The target was a ricin-type beta-trefoil lectin domain-containing protein from Streptomycetaceae.

Target sequence: MRKKSWAAMATGVLAVATLAAGTPSASAVDIYSRVANYKSGRCLSLEGGGGTANGTDAILWDCGTGHEQYWFHATPSGEIRNLKSGKCLSLDGGGGTANGTKVILWDCNGRAEQAWDYSGGHQWYNEKAGRCMSTAGGGGTANGTKVIIYNCIGSDEQDWDYIG

Starting minibinder sequence: SLNVEVDIEEDDDHVIIIFDKDDKSEDDFSKVADYLENKGIEPSVYLTDDDLQIRISKEELEQQ

The two are predicted to dock like this:
Amino acid sequence: MRKKSWAAMATGVLAVATLAAGTPSASAVDIYSRVANYKSGRCLSLEGGGGTANGTDAILWDCGTGHEQYWFHATPSGEIRNLKSGKCLSLDGGGGTANGTKVILWDCNGRAEQAWDYSGGHQWYNEKAGRCMSTAGGGGTANGTKVIIYNCIGSDEQDWDYIG
Amino acid sequence: SLNVEVDIEEDDDHVIIIFDKDDKSEDDFSKVADYLENKGIEPSVYLTDDDLQIRISKEELEQQ
């Protein structure tokens, strides 16, 4: 059983009250982390300052600590869930599969266009399209660059790392 | 200093910072997460049935 306390501030250090705590039962928890694009050094984010509506475009944005930049890759579904909205990364056009199809936010629905595999090459492979998460404009890097699917080519703009 | 009122729990090895799941906790979360990141502590989020948590090993805290 855990006991709660309020932290008091200390200069330059997070002050932590030390209390005896009971051990809770172990339970599965979902770990959300930010995902950085290797080429740009920017993070997977959502248009409109973290929009939550169905159809919101996924974009590159400077890495911050807003909930809109936190993602959980669920197994076995392959869904990539957004902390802020609880919704999933999907494909525009009702699950379109062509090169350049935008990655968008959508209600989690268990369909193949929302199933992503994260291979050892740091690529996000979309199970329906057979293509990889990439950036528009031939590997664009600027804030607001749309995230899209494209043929898996092992390029730096298709290289995504968890950064916590 | 970081001036945020947060709920804290701990077990033998970790300090656990607790946030509500609603929008009103987002600013407090970001302040804490920014602080931790600037100290070299990854601010990953643990989503439970009840809350959002940042979990920090006591070893990481002692290295501050």

All structures and binding outcomes below were predicted by computation, and none was measured experimentally.

## Design 1: position 35

Phenylalanine in place of Tyr35, in the starting binder's first helix, shifted predicted binding favorably. The tyrosine had hydrogen-bonded to the backbone of target Gly12, Val13 and Leu14 and packed against the latter two. Lacking the hydroxyl, phenylalanine rested on target Met9 instead, and a wholly nonpolar ring may have suited this hydrophobic stretch better. This design became the template for further swaps.

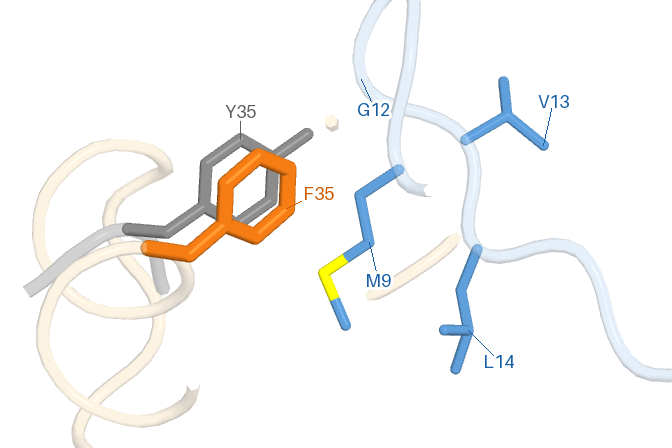
Phenylalanine in place of Tyr35 with target Met9, Gly12, Val13 and Leu14, showing the old side chain in gray, the new in orange and target residues in blue. Here and below, any dashes link polar atoms that lie close in one sampled model; only those that persist from model to model count as bonds in the text.

## Design 2: position 45

In the variant with phenylalanine in place of Val45, predicted recognition of the target was far poorer. This valine, in the binder's third strand, had paired backbone to backbone with target Tyr32 and nestled against target Tyr70 and Leu83. The variant could not be placed reliably, perhaps because the ring was too large for that space.

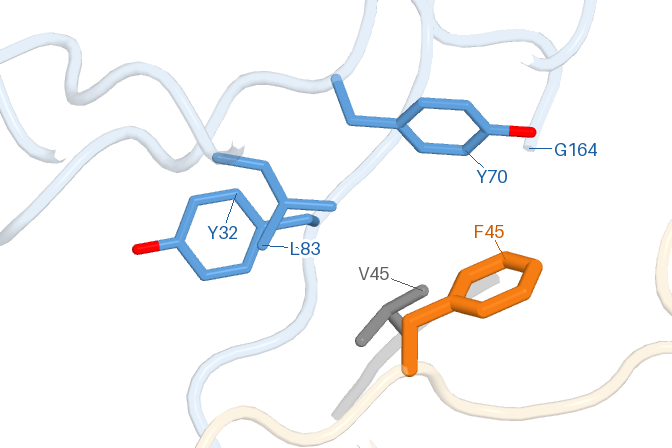
Phenylalanine in place of Val45, with target Tyr32, Tyr70 and Leu83.

## Design 3: positions 8, 9 and 53

When tyrosine was put in place of Ile8, serine in place of Glu9 and methionine in place of Gln53, predicted binding went down sharply. In the first strand, Ile8 had paired with the backbone of target Lys3 and contacted target Val16, while Glu9 had formed a salt bridge with target Arg2. Gln53, in the fourth strand, had only grazed that arginine. No dependable complex emerged. Losing the charge pair may have contributed, but the swaps were not tested separately.

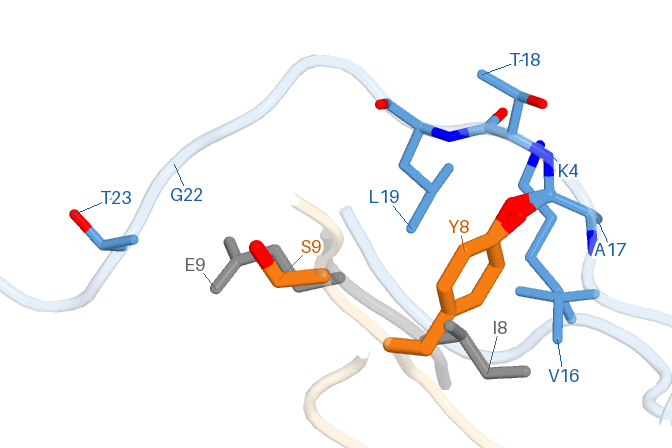
Tyrosine in place of Ile8 and serine in place of Glu9, with target residues including Lys4, Val16 and Thr18.

## Design 4: positions 3, 6 and 30

With serine in place of Asn3, leucine in place of Val6 and methionine in place of Ser30, the modelled interface became much weaker. In the binder's opening loop, Asn3 had brushed target Trp6, and Val6 had shared backbone hydrogen bonding with target Ser5. Helical Ser30 had hydrogen-bonded to the backbone of target Thr65, which a methionine side chain could hardly reproduce. The binding mode became uncertain, and no single swap could be blamed.

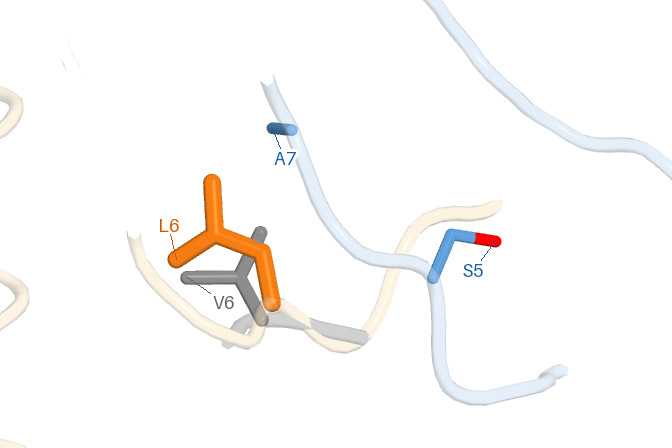
Leucine in place of Val6, laid onto the earlier design's pose, with target Ser5 and Ala7.

## Design 5: position 43

With tyrosine in place of Pro43, the binder was predicted to grip the target about as well as the template did. The proline, in the loop before the third strand, had hydrogen-bonded to target Tyr70 through its backbone, and the new tyrosine also bonded to Tyr70. The binder shifted: Val45 traded target Leu83 for Tyr32, Leu52 took over Leu83, and Glu42 and Ser44 left target Gly164. These changes apparently balanced, and the swap was not kept.

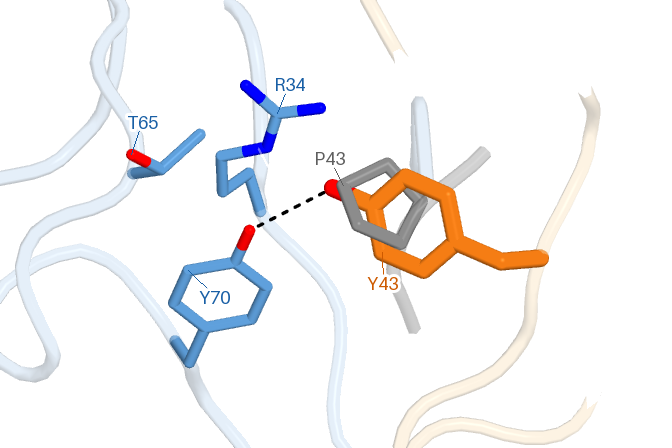
Tyrosine in place of Pro43, with the old binder laid onto the new pose, near target Arg34, Thr65 and Tyr70.

## Design 6: position 2

Glutamate in place of Leu2, when introduced into the template, shifted predicted binding unfavorably. This loop leucine had lain against target Met9, whereas glutamate found no lasting partner, probably because a carboxylate is a poor match for a nonpolar surface. Binder Phe35 gained contact with target Trp6 and Ser30 rearranged its bonding to target Thr65, but Asp7 and Glu42 lost contact with target Lys4 and Gly164, respectively.

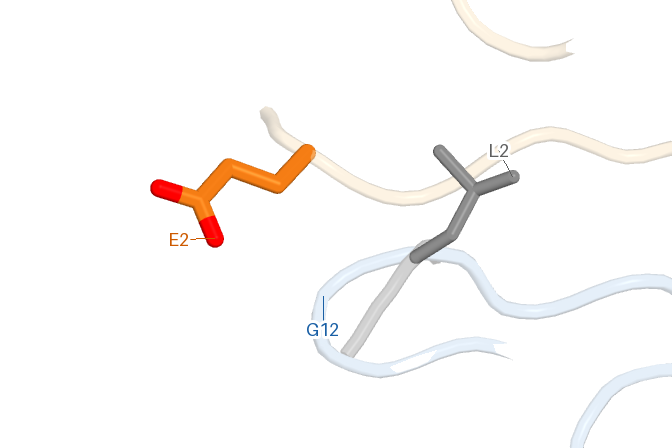
Glutamate in place of Leu2, with the old binder laid onto the new pose, near target Gly12.

## Design 7: position 43

In the variant with phenylalanine in place of Pro43, predicted recognition was better. The backbone hydrogen bond to target Tyr70 disappeared, and the ring only skimmed Tyr70 and Gly164. Binder Val45 again moved from target Leu83 to Tyr32, Leu52 settled on Leu83, and Glu42 and Ser44 released Gly164. Tyrosine had caused the same repacking without benefit, so the contacts did not explain the gain. This design became the template.

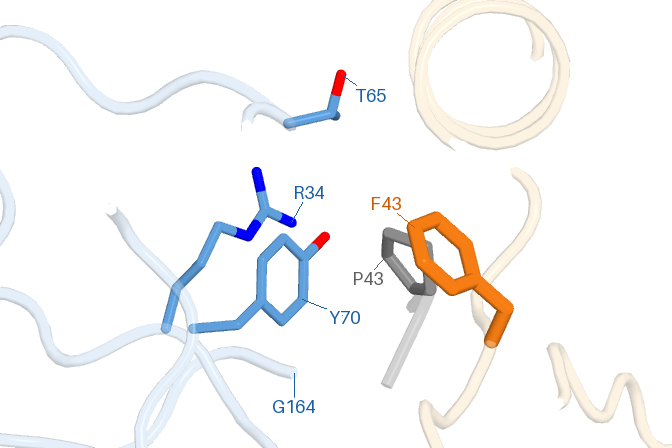
Phenylalanine in place of Pro43, with target Arg34, Thr65, Tyr70 and Gly164.

## Design 8: positions 3, 7 and 48

When phenylalanine was put in place of Asn3, glutamine in place of Asp7 and arginine in place of Thr48, predicted binding went down. Phe3 reached target Leu14, where the asparagine had lacked a regular partner. Arg48, in the loop after the third strand, leaned on target Ser27 and Val29, replacing light contact with Ala28 and Val29. In the first strand, Gln7 touched target Ala20 but gave up the aspartate's salt bridge to target Arg2. The binder shifted and gained further nonpolar contacts, which may not have offset the lost charge pair, although no swap was isolated.

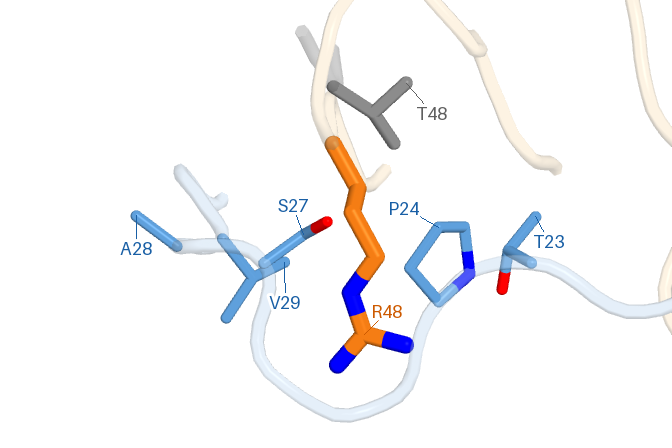
Arginine in place of Thr48, with target residues including Ser27, Ala28 and Val29.

## Design 9: position 34

With serine in place of Asp34, the modelled interface became neither stronger nor weaker. The helical aspartate had both hydrogen-bonded to and packed against target Thr65, which the shorter serine scarcely reached. The binder moved, and its Ser30 lost the bond to the Thr65 backbone, suggesting that these particular bonds were dispensable. The template was unchanged.

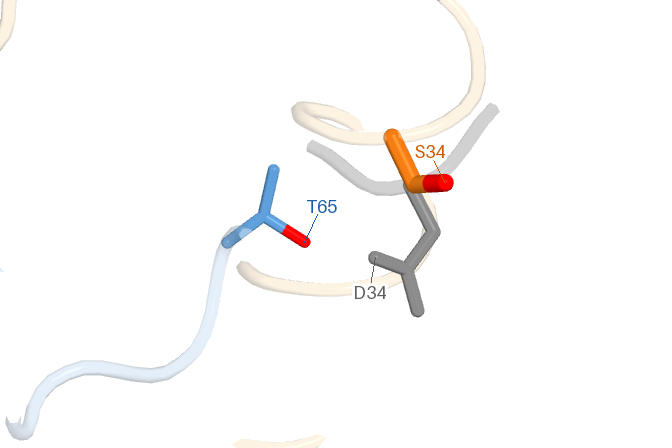
Serine in place of Asp34, with target Thr65.

## Design 10: position 45

With glutamate in place of Val45, the binder was predicted to grip the target far worse. The template's valine had paired with the backbone of target Tyr32 and packed against Tyr32 and Tyr70. The variant had no credible placement, plausibly because a longer, charged side chain fitted poorly against these aromatic residues.

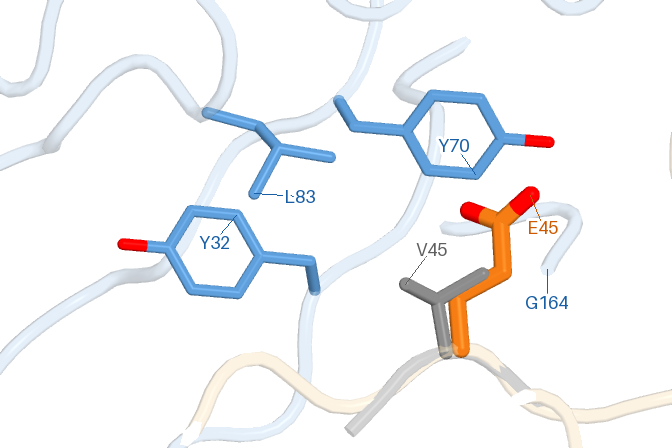
Glutamate in place of Val45, laid onto the earlier design's pose, with target Tyr32, Tyr70 and Leu83.

## Design 11: position 47

Tyrosine in place of Leu47, in the template's third strand, shifted predicted binding unfavorably. It kept the leucine's backbone pairing with target Asp30 and its packing on target Tyr32, and added side-chain contact with target Asp30 and Leu83. The extra contact did not help, possibly because the bulkier, more polar ring sat less comfortably at the strand junction.

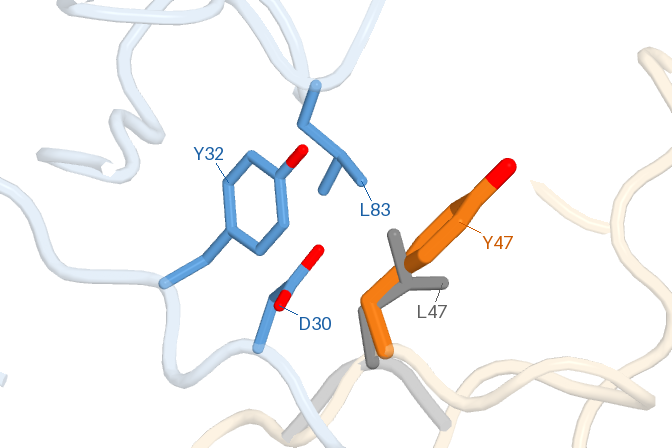
Tyrosine in place of Leu47, with target Asp30, Tyr32 and Leu83.

## Design 12: position 45

In the variant with tyrosine in place of Val45, predicted recognition was far poorer. No reliable arrangement replaced the valine's strand pairing and its packing against target Tyr32 and Tyr70. Together with the phenylalanine and glutamate results, this suggested a tight site suited to a compact, nonpolar residue such as valine, whose branching also favors strands.

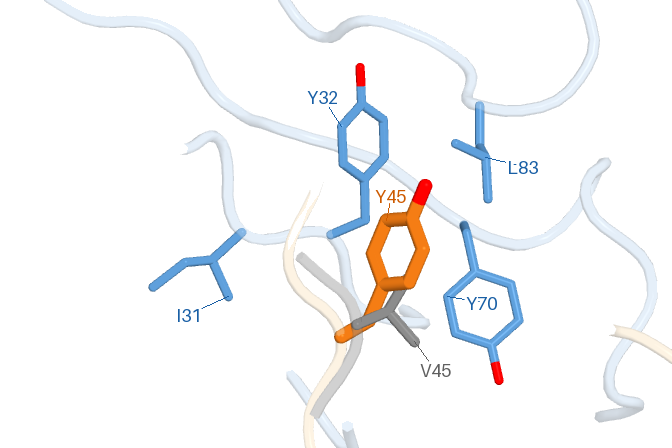
Tyrosine in place of Val45, laid onto the earlier design's pose, with target Ile31, Tyr32, Tyr70 and Leu83.

## Design 13: position 50

When glutamine was put in place of Asp50, predicted binding stayed about level. Neither residue at this loop position consistently engaged the target, so the charge there probably mattered little. The swap was not retained.

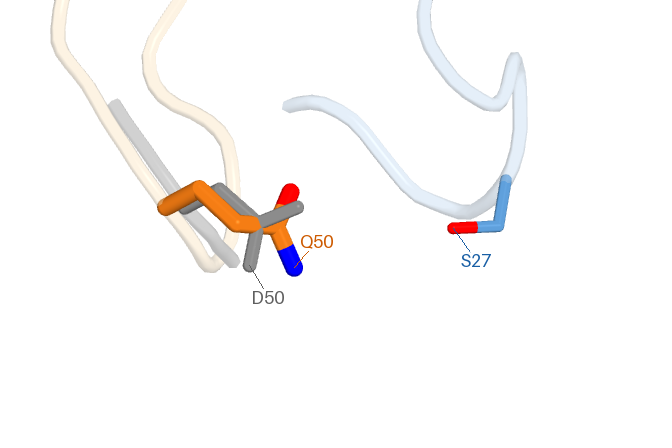
Glutamine in place of Asp50, with target Ser27.

## Design 14: positions 6, 30 and 34

With leucine in place of Val6, aspartate in place of Ser30 and serine in place of Asp34, the modelled interface became stronger. Light contact at binder position 6 moved from target Ser5 to Leu14. Binder Asp30 hydrogen-bonded to target Thr65, whose backbone the serine had engaged, while binder Ser34 used its own backbone to bond to Thr65, replacing the aspartate's side-chain contacts. Binder Glu26 also gained a salt bridge with target Lys84.

Moving the acidic group one helical turn may have seated the helix better. However, serine at position 34 had been neutral alone and the other swaps were never isolated, so the gain belonged to the combination. This design became the template.

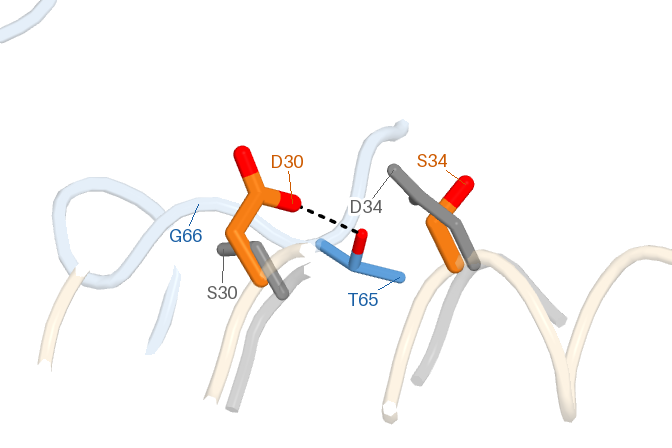
Aspartate in place of Ser30 and serine in place of Asp34, with target Thr65 and Gly66.

## Design 15: position 18

With leucine in place of Ile18, the binder's predicted grip was about the same. This second-strand residue lost only a glancing contact with target Arg2, consistent with a peripheral role. Binder Glu26 came near the like-charged target Glu68 without evident cost. The swap was not carried forward.

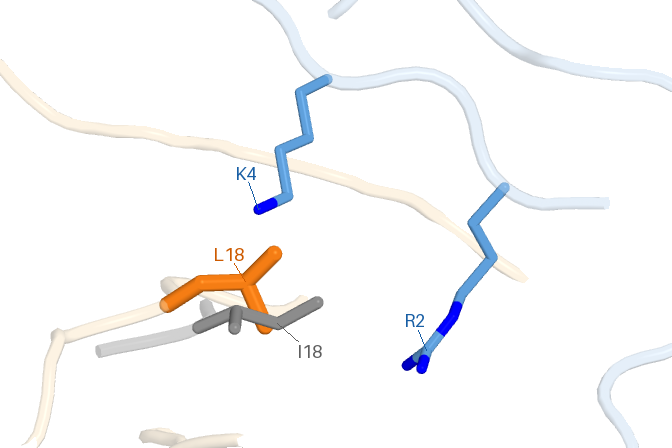
Leucine in place of Ile18, with target Arg2 and Lys4.

## Design 16: positions 42, 52 and 63

Glutamine in place of Glu42, valine in place of Leu52 and glycine in place of Gln63 left predicted binding roughly where it was. Loop position 42 and position 63, in the last helix, stayed free of persistent target contacts. In the fourth strand, the smaller Val52 still reached target Leu83, as binder Leu47 now did too, which may have preserved the packing. Binder Asp30 added a backbone bond to target Thr65, and binder Glu26 approached target Glu68. These swaps were not kept.

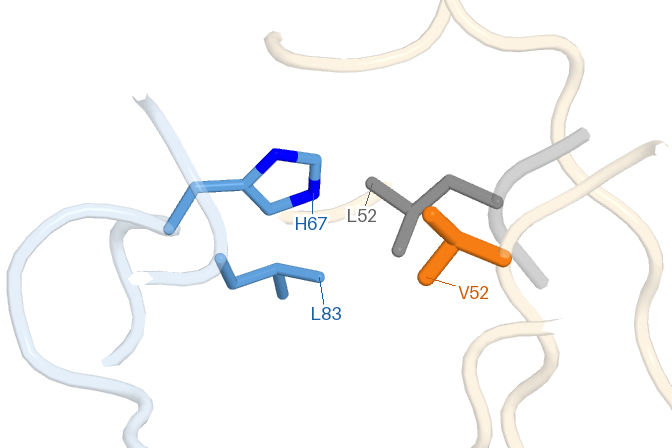
Valine in place of Leu52, with target His67 and Leu83.

## Overall result

Design 14 was the best overall, with a confidently modelled interface and far better predicted binding than the starting binder. It carried leucine in place of Val6, aspartate in place of Ser30, serine in place of Asp34, and phenylalanine in place of both Tyr35 and Pro43.

Final sequence: SLNVELDIEEDDDHVIIIFDKDDKSEDDFDKVASFLENKGIEFSVYLTDDDLQIRISKEELEQQ

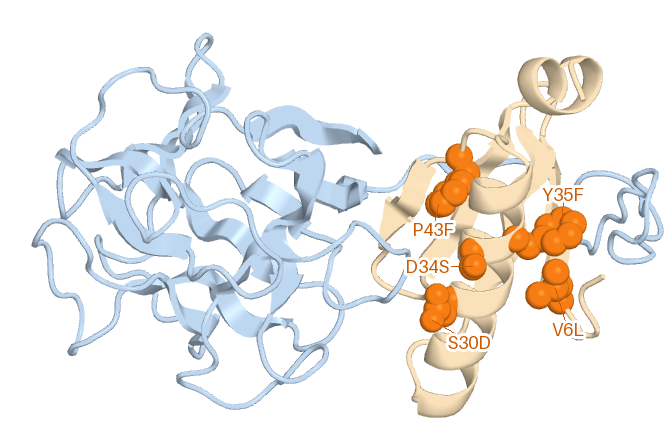
The whole final complex, with the target in pale blue, the binder in pale orange and side chains differing from the start as orange spheres.

The predictions favored a binder strand paired with target Asp30 and Tyr32, carrying compact Val45 against target Tyr32 and Tyr70 and aliphatic Leu47 against Tyr32. Binder Tyr46 and Thr48 covered target Val29, and an aliphatic residue at position 52 met target Leu83. The binder's helix laid Phe29 on target His67 and Tyr70, with small Ala33 and hydrogen-bonding residues at positions 30 and 34 around target Thr65. Acidic binder residues faced the target's basic ones: Glu26 met Lys84, Glu37 met Arg34, and Glu9 and Asp51 met Arg2.

Phenylalanine was preferred to tyrosine at binder positions 35 and 43, although neither was a main contact in the final model. The predictions argued most strongly against aromatic or acidic residues at position 45, and also against tyrosine at 47 and glutamate at 2. More tentatively, since the evidence came from combined swaps, they favored preserving the acidic partners of target Arg2.